# Minibinder variants against HPr

The target is the phosphocarrier protein HPr from Actinomycetes.

Target sequence: MPERTAVVASKAGLHARPAAVFVKAAAEQPTKVTIRKPDGDPVDAASILSIMTLGVEQGDEVVLSADGDKADQALDALVSLLERDLDE

Starting binder sequence: SVPEIRAQKEEFVRLAKGLSKRQRRRLYRMFRAAVLAFIELSENSPEELREQYEIIDEGRREVENL

Predicted complex (target, then binder):
């Protein structure tokens, strides 16, 4: 099962606006993606409430996971998004 | 979009069912902030804005009736 680690670049972390941008992108992927903290349980990457509840701040690591033929495509897209400052 | 915000409301109500009143208030504040963020990301007609704000109120009322 593919996984990718990303370091969150957005100054606000994954709260409100950056979380909304990320969730929209996750919902558009061809396969379902989960997100978790390194020591935490995975949640649906397309659920903004679950993501905001994680409490991810700038500089925190998160682990994305997906299954299926297009898992690498989905993970690459979302990692790239997380590593950009979405607040600008 | 209105469909995306409606989906978030359904998620909010579902998550609230197992929570105390205080936890529901906290979750509601997060839900409202999330919807406002989606509104900011999109250009919205006046009609779409009214619908999106109505969905926030729907979520609050549905949770109050749990």
């Amino acid at each position: 099962m593919p996984e990718r680690t990303a370091v969150v670049a957005s100054k606000a972390g994954l709260h409100a606006r950056p979380a909304a941008v990320f969730v929209k992108a996750a919902a558009e992927q061809p396969t379902k993606v989960t997100i978790r903290k390194p020591d935490g349980d995975p949640v649906d990457a397309a659920s903004i409430l679950s993501i905001m509840t994680l409490g991810v701040e700038q500089g925190d690591e998160v682990v994305l996971s997906a299954d299926g033929d297009k898992a690498d495509q989905a993970l690459d897209a979302l990692v790239s998004l997380l590593e950009r400052d979405l607040d600008e | 979009s209105v469909p995306e915000i409606r989906a978030q409301k359904e998620e909010f109500v579902r998550l609230a069912k197992g929570l105390s009143k205080r936890q529901r208030r906290r979750l509601y504040r997060m839900f409202r902030a999330a919807v406002l963020a989606f509104i900011e990301l999109s250009e919205n007609s006046p009609e779409e804005l009214r619908e999106q704000y109505e969905i926030i109120d729907e979520g609050r009322r549905e949770v109050e009736n749990l």

All structures and binding effects described here are computed predictions, not laboratory measurements.

1. With A34->E and A37->L, the binder is predicted to bind far less avidly than the starting design, which serves as the baseline. The two alanines on its second helix rest against target I48 and A16, respectively. The mutant has no reliable placement, so crowding by the larger side chains is only an inference.

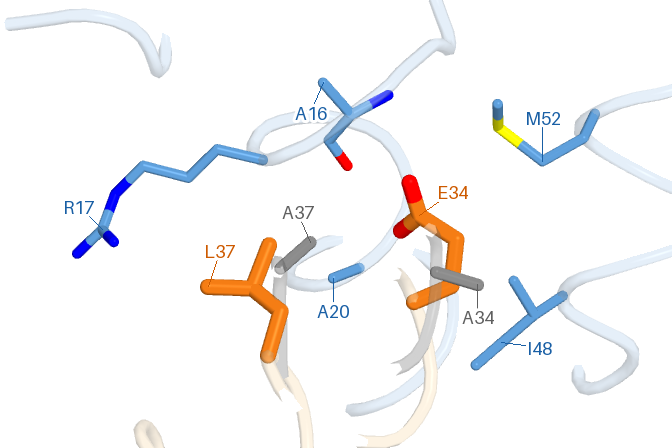
A34->E and A37->L near target A16, R17 and I48, with old side chains gray, new ones orange and target residues blue. In every panel, a dashed line is a polar contact in that particular model; the description keeps to bonds found in a majority of the models.

2. Against the target, Q8->Y with A34->Y makes for a much worse predicted binder. Q8, on the binder's first helix, and A34 both touch target I48 in the baseline. Two aromatic rings may not fit there, though the modelled complex is too uncertain to show it.

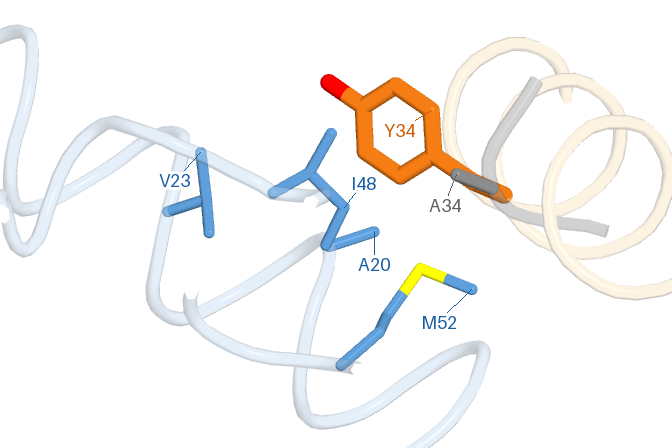
A34->Y beside target A20, V23, I48 and M52.

3. The variant with L15->M and F38->L is expected to bind better, and becomes the baseline. M15 keeps leucine's contact with target L49, while L38 retains target A20, K24 and I48 but gives up V23. Leucine may fit this largely nonpolar patch more comfortably than a ring, but the contacts alone do not explain the gain.

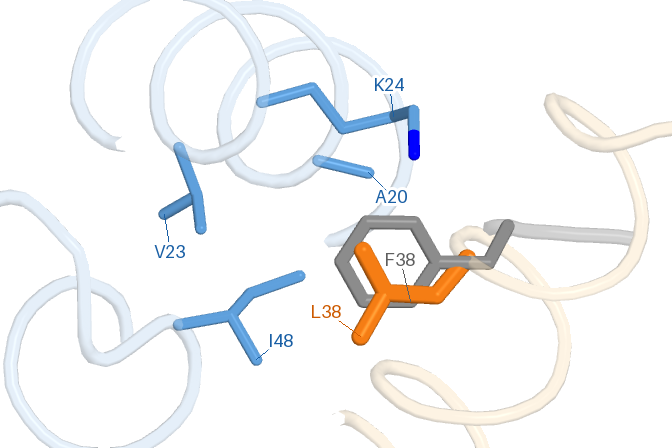
F38->L among target A20, V23, K24 and I48.

4. Introduced into this binder, Q8->I and A34->F are a large setback for predicted binding. Both replace residues lying against target I48, and no dependable bound structure emerges. Bulk at binder position 34 is again a suspect.

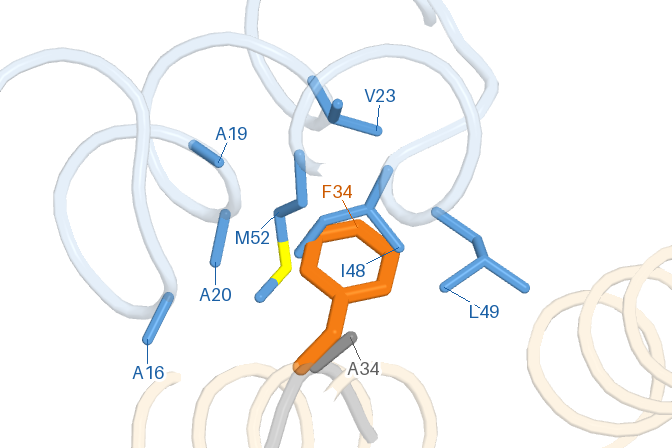
A34->F overlaid on the baseline's pose, near target A16, A20, I48 and M52.

5. The E11->H, A34->L mutant, modelled with the target, appears a far weaker binder. Baseline E11 hydrogen-bonds to target S47 and S50, and A34 meets target I48. The mutant cannot be placed with confidence, leaving lost hydrogen bonds and crowding both possible.

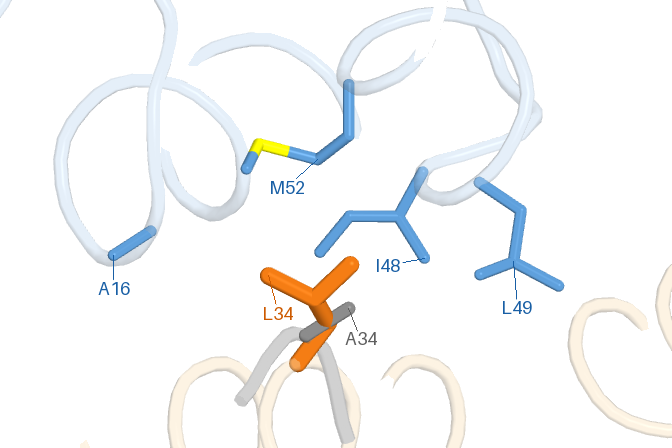
A34->L with target A16, I48, L49 and M52.

6. With E4->L and E11->D, the binder is predicted to bind far more avidly, and both mutations join the baseline. Position 4 trades a salt bridge to target K24 for nonpolar contact with target A27. The shorter D11 keeps the hydrogen bond to target S47 but not S50. Binder Q8 gains hydrogen bonds to the target backbone at A46 and I48, while binder M30 and L38 lose target T53 and K24, respectively. The first helix may seat better, though neither mutation can take sole credit.

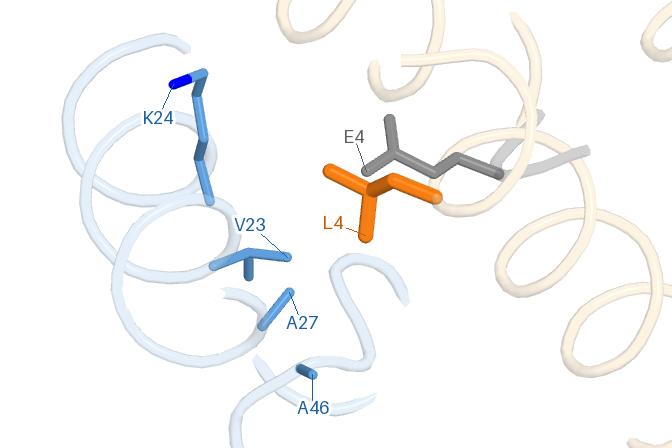
E4->L near target V23, K24, A27 and A46.

7. Q8->M with L38->A makes for a much worse binder in the prediction. M8 still touches target I48, but its side chain cannot replace glutamine's hydrogen bonds to the backbone. A38 only grazes target A20, where leucine covered A20, V23 and I48. A new salt bridge from binder E40 to target R17 apparently cannot compensate.

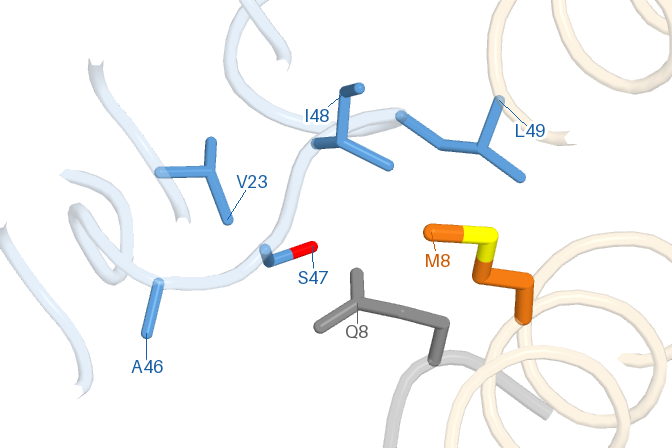
Q8->M beside target A46, S47, I48 and L49.

8. The variant with D11->F and L38->M is computed to bind worse. F11 lies against target D44 and S47 without aspartate's hydrogen bond, and M38 keeps target A20 and I48 but loses V23. Binder F31 also loses target L49. Any of these losses could contribute.

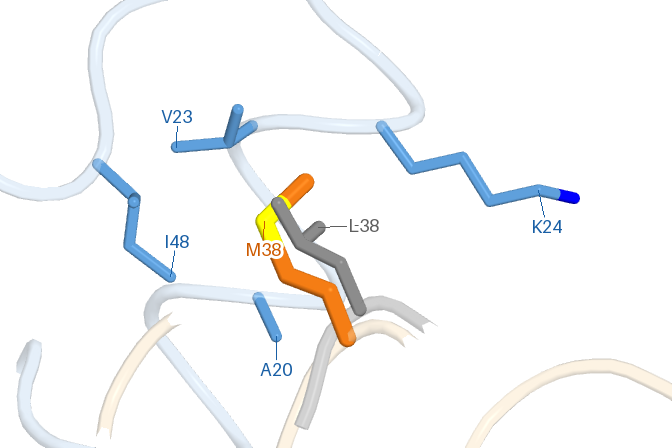
L38->M among target A20, V23, K24 and I48.

9. Introduced together, D11->G, F12->M and L41->M are a major setback for predicted binding. G11 gives up the hydrogen bond to target S47, whereas M12 still meets target L49 and M41 still covers target A20, V21 and K24. The missing bond and glycine's low helix propensity are plausible causes, though the methionines may also matter.

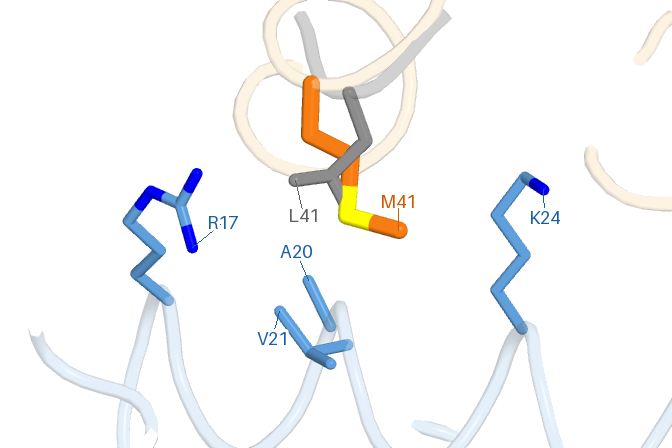
L41->M near target R17, A20, V21 and K24.

10. Modelled in complex, the F12->S, L38->F mutant looks far weaker. Small, polar S12 hardly reaches target L49, which phenylalanine covered. F38 touches the same target residues as leucine (A20, V23 and I48), so the clearer loss is hydrophobic packing at position 12.

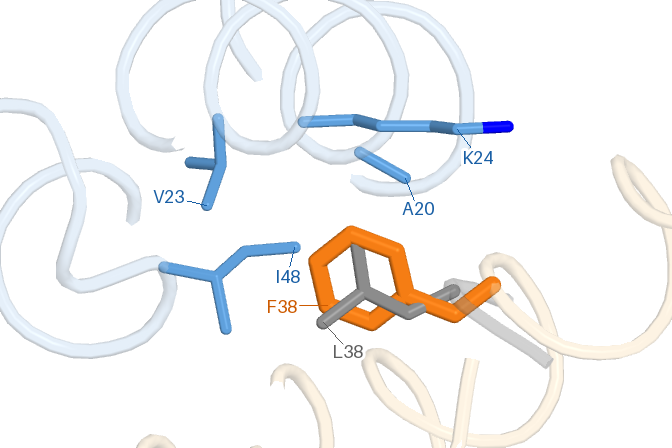
L38->F with target A20, V23, K24 and I48.

11. With D11->F and L27->F, the binder is expected to bind less avidly. Position 27 touches target L49 either way, while F11 again exchanges the hydrogen bond to target S47 for packing against D44 and S47. Together with mutant 8, this suggests that the serine prefers a polar partner.

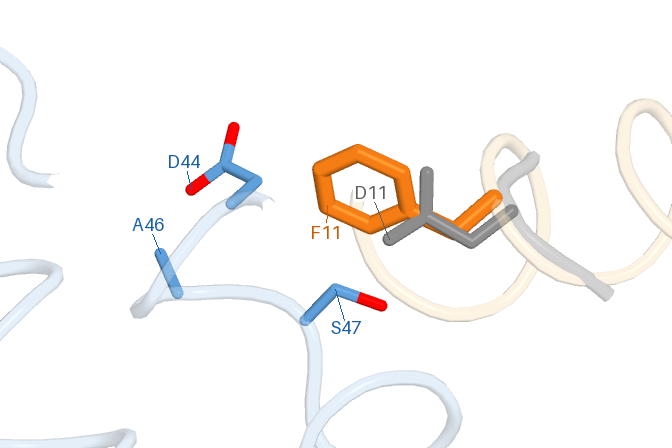
D11->F beside target D44, A46 and S47.

12. F12->W with A34->Y makes for a far worse predicted binder. W12 stays on target L49. Y34 keeps alanine's contact with target I48, adds A16 and M52, and hydrogen-bonds to the A16 backbone. These added contacts do not explain the decline; the larger rings may keep the binder from settling closely.

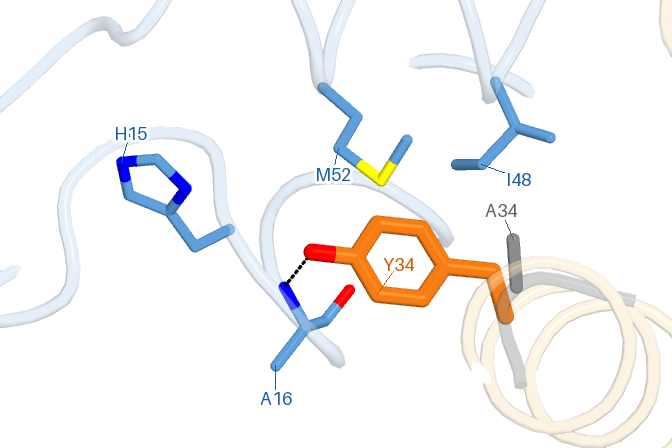
A34->Y near target H15, A16, I48 and M52.

13. The variant with Q8->D, M30->A and L38->F is predicted to bind much worse. The shorter D8 keeps a backbone hydrogen bond at target I48 but not A46. A30 only brushes target M52, where methionine lay against L49 and M52, and F38 swaps target V23 for K24. Both polar and nonpolar losses may count.

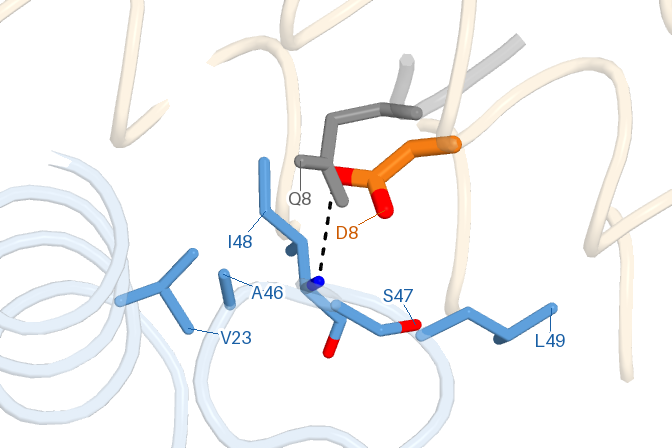
Q8->D beside target A46, S47, I48 and L49.

14. In this binder, D11->Q and L38->N are a large setback for computed binding. Q11 hydrogen-bonds to target S50 as well as S47 and touches L49, but binder Q8 loses its bonds to the target backbone and binder F12 leaves target L49. Polar N38 scarcely meets target A20 and I48, and probably suits leucine's hydrophobic patch poorly.

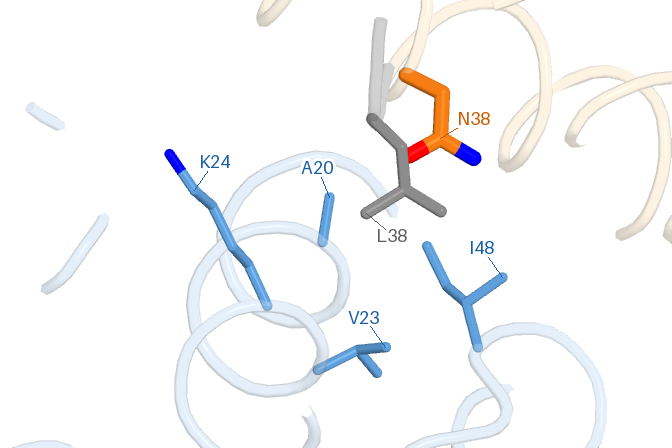
L38->N among target A20, V23, K24 and I48.

15. The F31->L, A34->G, A37->I mutant, as modelled, appears a stronger binder and becomes the baseline. I37 rests on target A16, R17 and A20, where alanine only skimmed A20. L31 keeps target L49, and G34 makes only faint contact with target I48 and M52. Binder M30 regains target T53, although binder D11 now sits near the like-charged target D44. Glycine may let the helix approach while isoleucine fills spare room, but no mutant separates these effects.

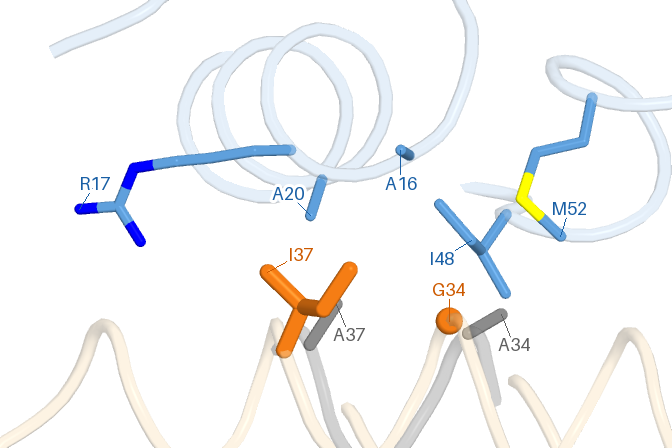
A37->I and A34->G with target A16, R17, A20, I48 and M52.

16. With M30->V, E40->Q and L41->V, the binder is predicted to bind less avidly. V30 touches target L49 instead of M52 and T53, and neutral Q40 loses the salt bridge to target R17. V41 only just reaches target A20, V21 and K24, which leucine covered. Shorter reach and lost charge both plausibly contribute.

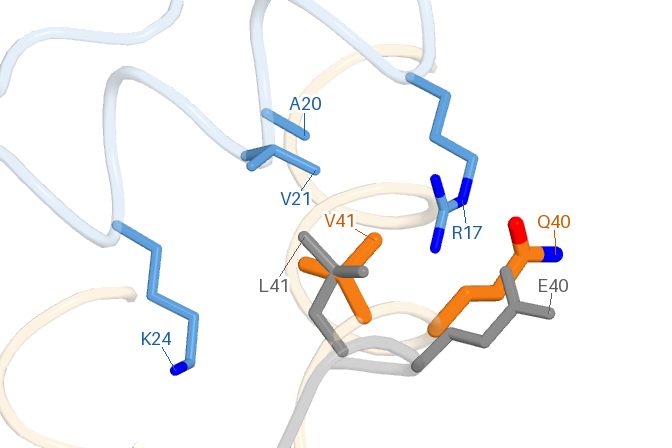
L41->V and E40->Q near target R17, A20, V21 and K24.

17. L4->P with I37->V makes for a much worse modelled binder. L4 has only glancing contact with target K24, A27 and A46, of which proline retains A27. V37 keeps target R17 and A20 but loses A16. These contact changes are modest, so proline may also be disturbing the first helix.

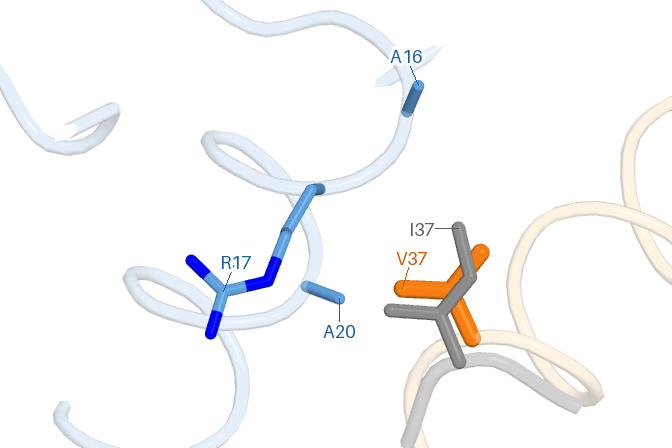
I37->V beside target A16, R17 and A20.

18. The variant with F12->Q, L27->W and L41->E is expected to bind far worse. W27 stays on target L49, but binder Q12 and L31 both lose it. E41 forms a salt bridge with target R17 in place of leucine's packing on A20, V21 and K24. An ion pair seems a poor exchange for this much nonpolar contact.

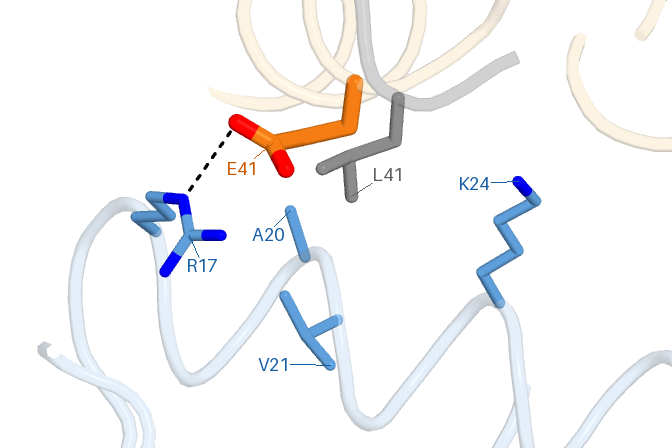
L41->E near target R17, A20, V21 and K24.

The best design overall is mutant 15, which carries E4->L, E11->D, L15->M, F31->L, A34->G, A37->I and F38->L. It has a confidently modelled interface and is predicted to bind far better than the start.

Final binder sequence: SVPLIRAQKEDFVRMAKGLSKRQRRRLYRMLRAGVLILIELSENSPEELREQYEIIDEGRREVENL

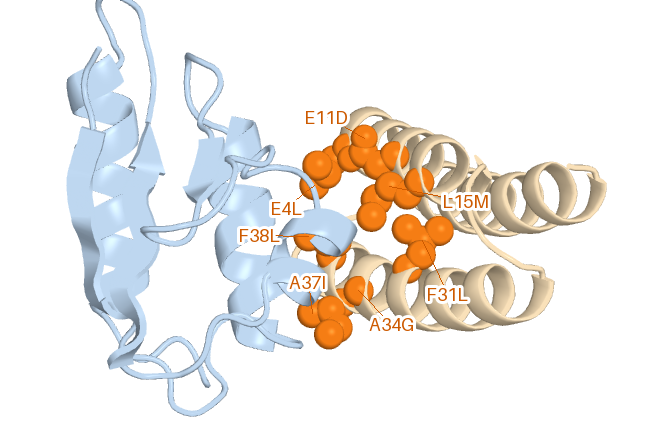
The final complex, with the target pale blue, the binder pale orange and side chains that differ from the start as orange spheres.

Against HPr, the predictions favor a hydrophobic face with a few polar anchors, although every mutant changes several positions at once. Binder F12, M15, L27 and L31 surround target L49, and the long M30 reaches target M52 and T53. Aliphatic I37, L38 and L41 cover the target surface from A16 to K24, with L38 also meeting target I48. The favored polar residues are glutamine at 8 for the target backbone at A46 and I48, aspartate at 11 for target S47, and glutamate at 40 for target R17. The predictions disfavor anything larger than alanine at binder position 34, small or polar replacements at 12, 38 and 41, shorter side chains at 30, loss of hydrogen bonding at 8 or 11, and probably proline in the first helix.